Substitutions in a nanobody against a staphylococcal eL8-family protein

The target is a ribosomal protein eL8/eL30/eS12/Gadd45 domain-containing protein from Staphylococcus. The site is a mostly helical surface formed by stretches near the two ends of its chain.

Target sequence: MTKEQIFNFLGLAMRARKVKVGESVLISEIKKRNIKLVILSTDASDNAKKNIKNKCDTYHVPFRVFGTRVELGQSLGKEERVNVGVTDSGFSKKLMSMIDEYCKE

The binder is a 119-residue nanobody, which starts as: QWQLVESGGGLVQAGGSLRLSCTASGFTVSRDDMGWYRQTAGNEREWVAFITRKGMAFYADSVKGRFTISRDNAKNTVYLQMNSLKPEDTAVYYCAAFPKEYGVDQQYWGQGTPVTVSS

Backbone model:
Amino acid sequence: MTKEQIFNFLGLAMRARKVKVGESVLISEIKKRNIKLVILSTDASDNAKKNIKNKCDTYHVPFRVFGTRVELGQSLGKEERVNVGVTDSGFSKKLMSMIDEYCKE
Amino acid sequence: QWQLVESGGGLVQAGGSLRLSCTASGFTVSRDDMGWYRQTAGNEREWVAFITRKGMAFYADSVKGRFTISRDNAKNTVYLQMNSLKPEDTAVYYCAAFPKEYGVDQQYWGQGTPVTVSS
């Protein structure tokens, strides 16, 4: 499992309209129970990580730290992104599996 | 005008195989990421497989090891080889194209081809 494979799949999820970006949008969607996975960039500030992680814990949303802001943004065809929310359970399960396998290596 | 046409669906016994085809007209699949979805009555469409324009394939865990997605750019066609079929695979299968362009408004869907797997 490579980083390129994970980012390619995340881009496909975005084109399938199963991705949300932006901290305020993401927190709002977490509260609505629409987010099935949050990916936070490795280079997010400690405050940004804490704020999003706390919401994920409260609403029982799986959370992963993966990819830099530039890498996440590029995978989505966007500028830099600190956080990414996945709204589909199938995509969420696959992404978690890919990230977890990559991180074991 | 452009369209995607699925074929190859039908009735098959559990453990059997089917090969679905998706042929595009009016555009070139070689430049697009392609996917297969399936839908059962009363449920949302479920992702099954993706193949990138460079040929990298991804599968839902429920079909990994049994299904293979491939593309034949010369025939402007994407395939889904479905082996070791289970009754749970019964659904209408849809082909989709995801153009490289930014934005999510440009998605192309086929009409669907029904697959029934009997026990």

All structures here are predictions, and each change in binding is a computer's estimate from those structures, not a measurement. Numbering runs sequentially along each chain and follows no antibody scheme. Target residues are always called out as such, and all others belong to the binder.

At the start, framework residue W47 and CDR2 residues F50 and F58 cover a hydrophobic patch that includes target F9, L12 and F91. D33 in CDR1 forms a salt bridge with target R15, and CDR3 lies against target R15, A16 and R17. Each design is made from, and compared with, the best one so far, called the parent sequence.

1. What does V104Y do in CDR3? The modelled interaction gets weaker. Valine has no steady contact with the target, and with tyrosine the binder cannot be placed reliably. A bulky ring may disturb the loop, but no lost valine contact explains the result.

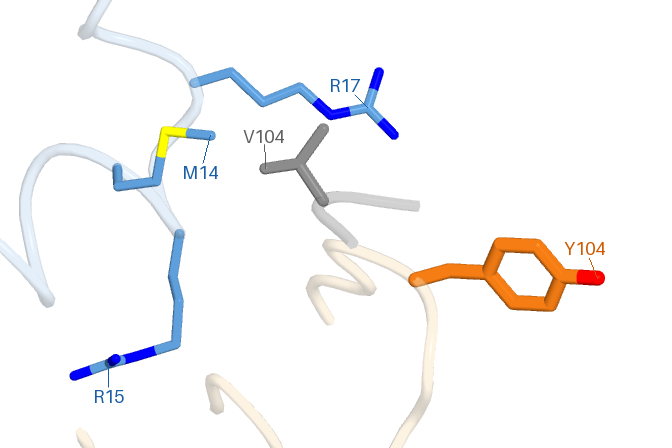
V104Y laid onto the parent's pose near target M14, R15 and R17, with the old side chain gray, the new one orange and target residues blue. Only one of the repeated predictions is pictured each time, with dashes for its possible hydrogen bonds; only those that persist from model to model count as bonds in the text.

2. How does Y102H, also in CDR3, fare? The modelled interaction stays about the same, and the parent sequence is kept. Tyrosine rests against target G77, whereas histidine finds no lasting partner, which suggests that this contact contributes little.

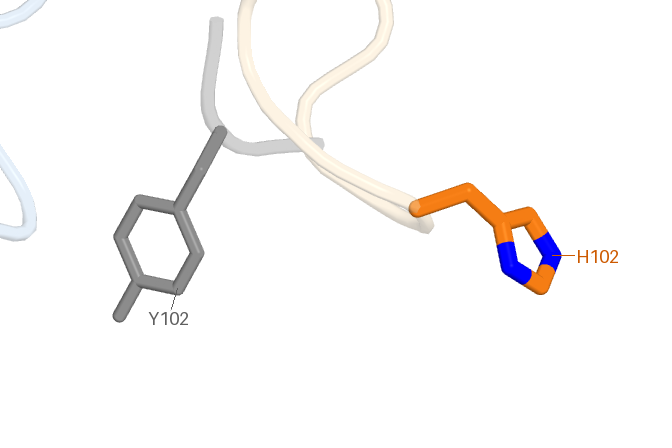
Y102H, with the old binder laid onto the new pose and no target residue near enough to draw.

3. What follows from enlarging a CDR2 ring with F50W? There is no appreciable change in the modelled interaction, so F50 stays. Phenylalanine touches target F9, L12 and F91; tryptophan keeps the last two and trades target F9 for A16. The patch seems to accept either aromatic side chain.

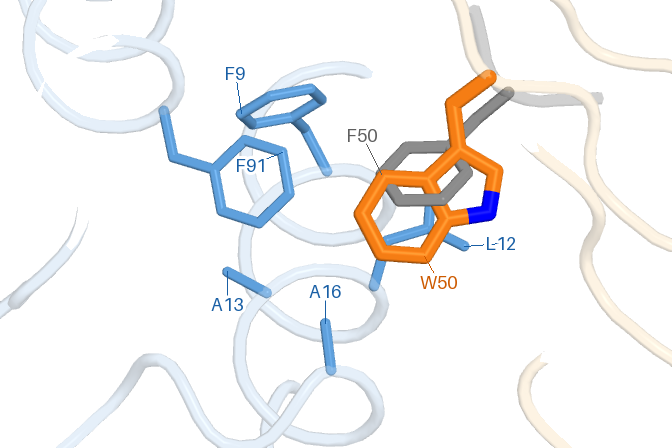
F50W among target F9, L12, A13, A16 and F91.

4. What happens with V104W? This design weakens the modelled interaction and is set aside. As with tyrosine, a residue without a steady contact is replaced and the binding pose becomes uncertain. Together, the two designs suggest that large aromatics suit this CDR3 position poorly.

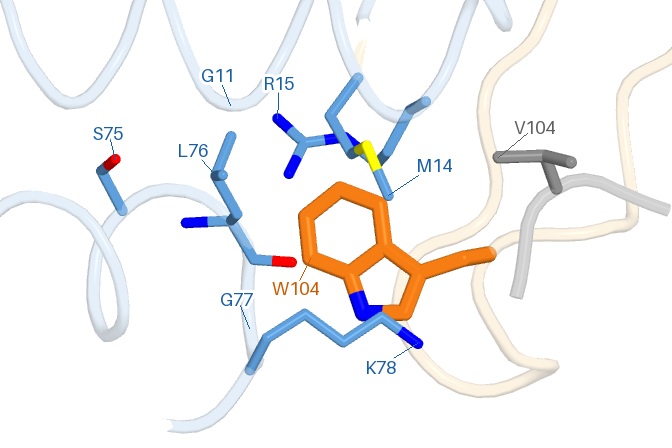
V104W with target G11, M14, R15, S75, L76, G77 and K78.

5. How does the interface respond to F58W in CDR2? The modelled interaction becomes weaker. Phenylalanine sits against target Q5, F9, L12 and M98, while the tryptophan design has no dependable pose. One inference is that the larger ring fits badly among these neighbours.

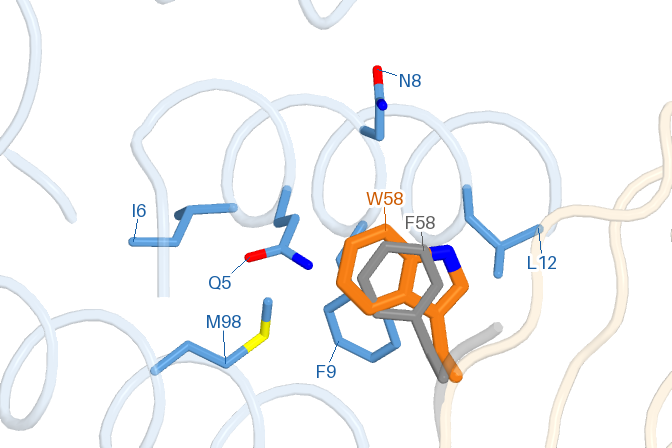
F58W with target Q5, I6, N8, F9, L12 and M98.

6. What comes of Y59R, next along CDR2? The modelled interaction holds level, and the parent sequence stands. Both residues make a backbone hydrogen bond to target K94, which may be why the side chain matters little here. Framework K64 no longer sits near the like charge of target K94, with no evident benefit.

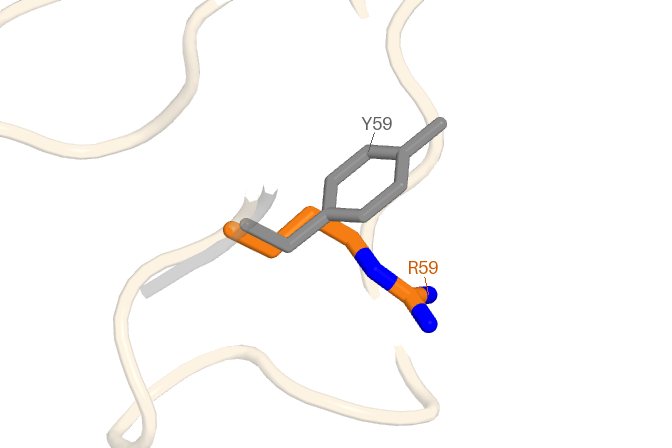
Y59R, with no target residue close enough to show.

7. What is the effect of F98I in CDR3? The modelled interaction gets much stronger, and this design becomes the parent sequence. Phenylalanine lies against target R15 and A16, while isoleucine touches only R15. Around it, P99 gains packing and a backbone hydrogen bond with target R15, and Y102 reaches target M14. In exchange, D105 loses its salt bridge to target R17, and Q107 its hydrogen bond to the backbone of target R15. The smaller, branched side chain probably lets the loop settle differently around that arginine.

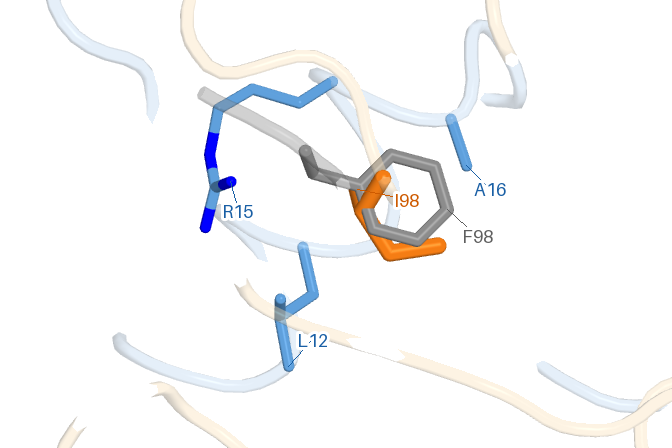
F98I beside target L12, R15 and A16.

8. How does F50I + K100E + Y102F compare? A much weaker modelled interaction results. I50 keeps target L12 and F91 but loses target F9. In CDR3, E100 gives up lysine's faint contact with target R15, and F102 lacks tyrosine's packing against target M14 and R17. P99 also lets go of target R15, and F58 of target L12. New contacts from W47, F58 and I98 to target G90, N8 and A16, respectively, do not compensate. Both the hydrophobic patch and CDR3 may suffer, but no single substitution can be blamed.

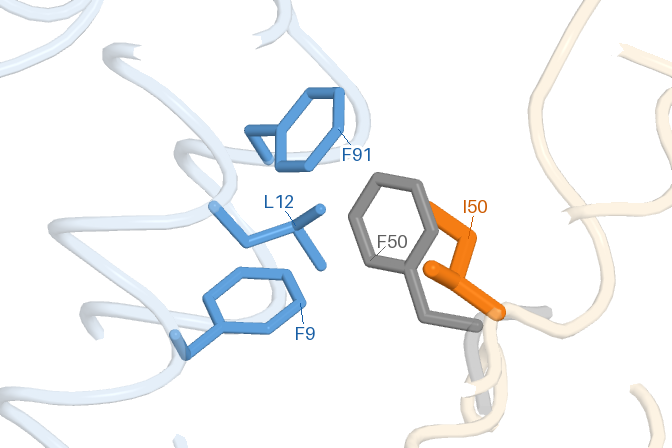
F50I with target F9, L12 and F91.

9. What does D33Q + F58M + Y59D bring? The modelled interaction weakens sharply, and no trustworthy pose emerges. In the parent sequence, D33 touches target L12 and pairs with target R15, F58 covers target Q5, F9, L12 and M98, and Y59 bonds through its backbone to target K94. Glutamine removes the salt bridge's negative charge, methionine replaces a flat ring with a flexible chain, and aspartate adds a charge to CDR2. Any of these could contribute.

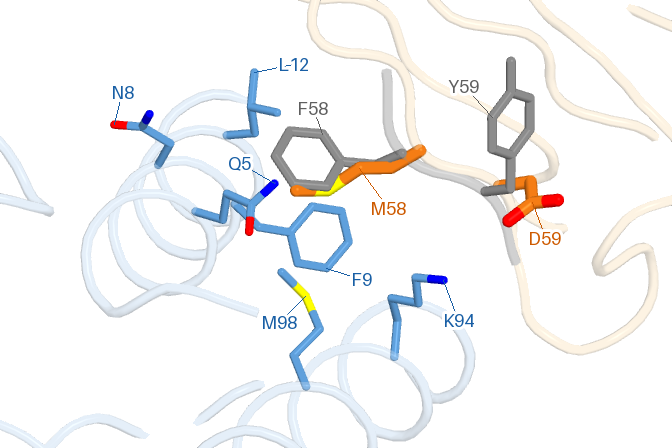
F58M and Y59D with target Q5, N8, F9, L12, K94 and M98.

10. Where does D32N + Y102R + D105Y lead? The modelled interaction gets stronger, and all three substitutions join F98I in the parent sequence. D105 only grazes target R17, whereas Y105 packs against target R15 and makes a backbone hydrogen bond to target R17. R102 drops tyrosine's contacts with target M14 and R17, and position 32 in CDR1 has no steady partner either way. Elsewhere, R53 gains packing on target R15, F58 shifts from target L12 to N8, and framework D61 hydrogen-bonds to target S97. F50 loses target F9, and P99 its hydrogen bond to target R15. A tyrosine ring lying against arginine is a plausible source of the gain, though no design isolates it.

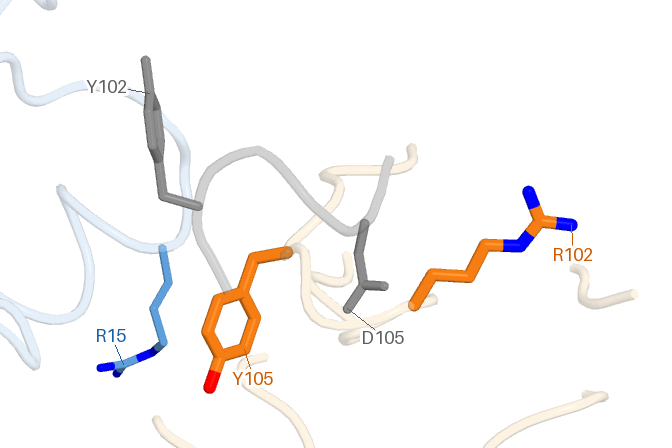
Y102R and D105Y near target R15, with the old binder laid onto the new pose.

11. What do three leucines, T28L + M56L + K100L, do? They leave the modelled interaction essentially unchanged and are not carried forward. Positions 28 in CDR1 and 100 in CDR3 lack steady target contacts before and after. In CDR2, M56 touches target Q5 and N8, while the shorter leucine reaches only N8.

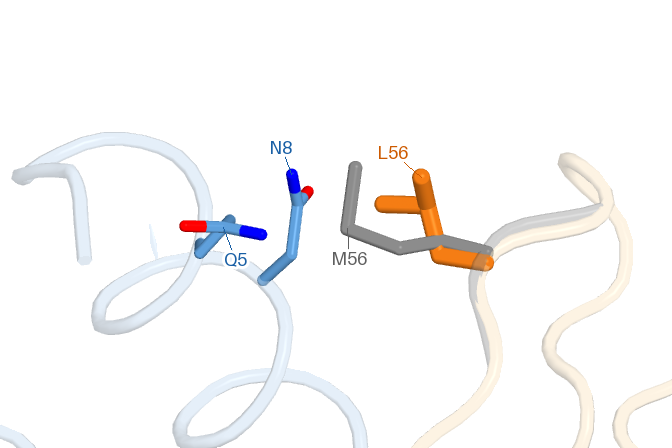
M56L beside target Q5 and N8.

12. How does K54R + E101V + V104E turn out? The modelled interaction is about as strong as before, so the parent sequence remains. In CDR3, E104 turns valine's glancing contact with target R17 into a salt bridge, and position 101 stays unengaged. In CDR2, K54 brushes target N8, and R54 brushes target E4 as well. The new charge pair brings no net gain in this combination, perhaps because water competes for it.

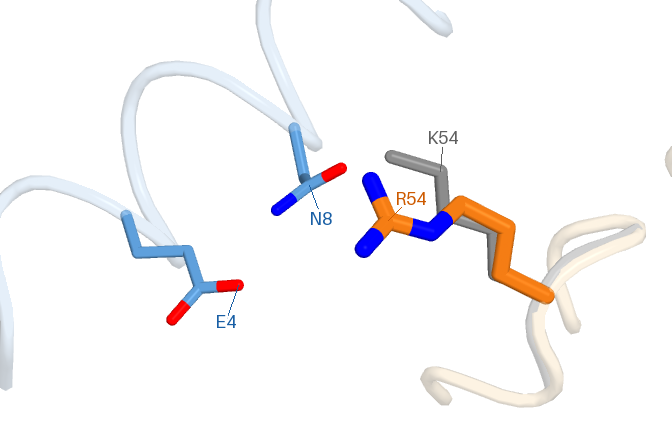
K54R near target E4 and N8.

13. What does K100L do alone? It makes the modelled interaction weaker. Neither lysine nor leucine holds a steady contact with the target, so the contacts explain neither this loss nor its absence when T28L and M56L are also present.

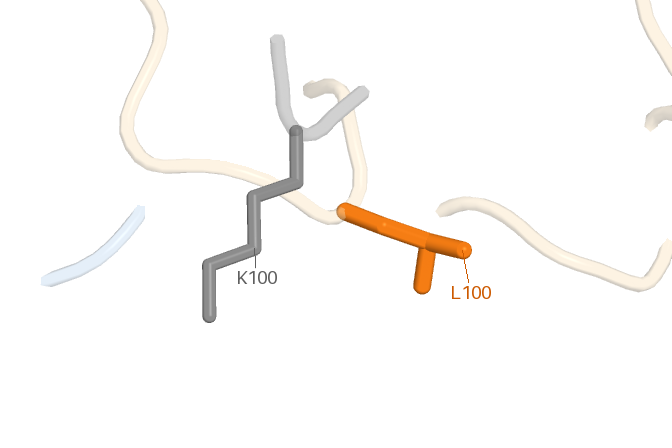
K100L, with no target residue within drawing range.

14. And K54R by itself? The modelled interaction hardly moves, and K54 is retained. Arginine forms a hydrogen bond to target N8, which lysine only skims. An extra polar contact here apparently adds little.

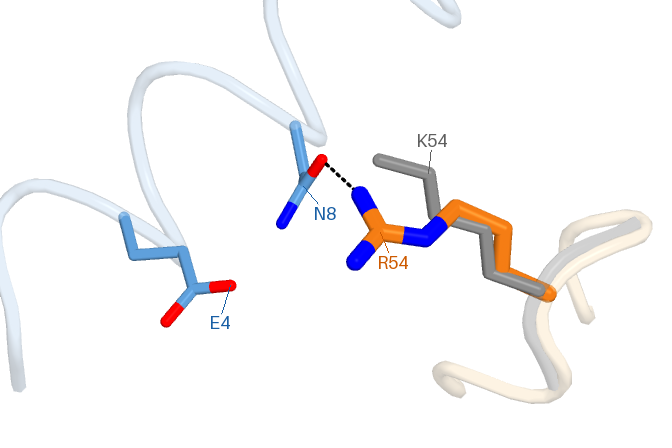
K54R with target E4 and N8.

15. What results from F50D + R53P + F58Y, all in CDR2? The modelled interaction gets much weaker, and the binder's placement is unresolved. In the parent sequence, F50 meets target L12 and F91, R53 lies against target R15 despite their like charges, and F58 contacts target Q5, N8, F9 and M98. Aspartate would be costly to bury against hydrophobic residues, proline may distort the loop, and tyrosine's hydroxyl needs room. These possible effects cannot be separated.

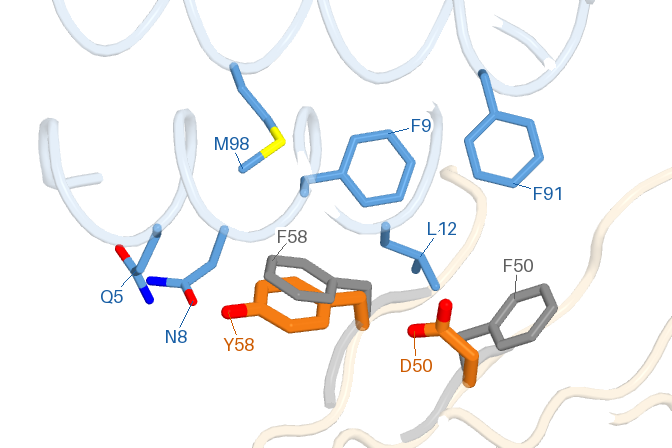
F58Y and F50D laid onto the parent's pose, with target Q5, N8, F9, L12, F91 and M98.

16. What is the outcome of D33W + F50L + Q106D? The modelled interaction is far weaker, with no reliable pose to inspect. Tryptophan puts bulk where D33 touches target L12 and cannot replace its salt bridge with target R15. Leucine removes the ring facing target L12 and F91. Q106 in CDR3 has no steady contact to lose, so the other two substitutions are the likelier causes, though this is untested.

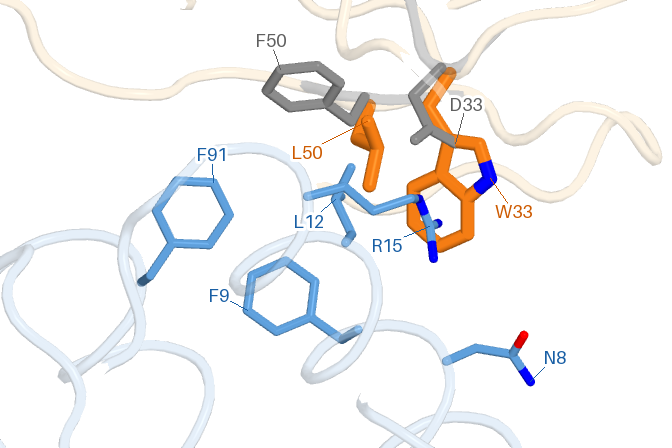
D33W and F50L laid onto the parent's pose, with target N8, F9, L12, R15 and F91.

The best design overall is design 10, which carries D32N + F98I + Y102R + D105Y. Its modelled interaction is much stronger than that of the starting nanobody, and its interface is predicted with confidence.

Final sequence: QWQLVESGGGLVQAGGSLRLSCTASGFTVSRNDMGWYRQTAGNEREWVAFITRKGMAFYADSVKGRFTISRDNAKNTVYLQMNSLKPEDTAVYYCAAIPKERGVYQQYWGQGTPVTVSS

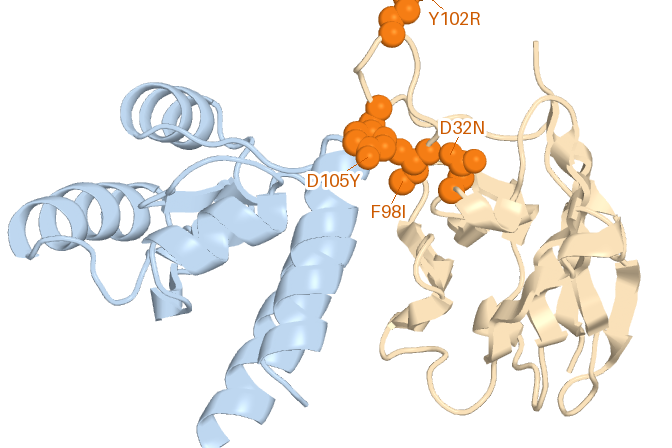
The whole final complex, with the target pale blue, the binder pale orange and the side chains that differ from the start as orange spheres.

The predictions favor a binder that covers target F9, L12, F91 and M98 with aromatic side chains at positions 47, 50 and 58. Position 50 accepts phenylalanine or tryptophan, while position 58 does best with phenylalanine among the residues tried. Beside this patch, the backbone at position 59 bonds to target K94, and D61 engages target K94 and S97.

They also favor surrounding target R15, with an aspartate at 33 for the salt bridge, isoleucine in place of phenylalanine at 98, and probably a tyrosine at 105. F98I is the only substitution that strengthens the modelled interaction when tried alone. Added polar contacts from positions 54 and 104 bring no predicted gain.

The predictions argue against large aromatics at 104, tryptophan at 58 and leucine at 100 on its own. Every design that replaces D33 or removes the ring at 50 is modelled as much weaker, so both features are worth preserving, although those designs all carry other substitutions too.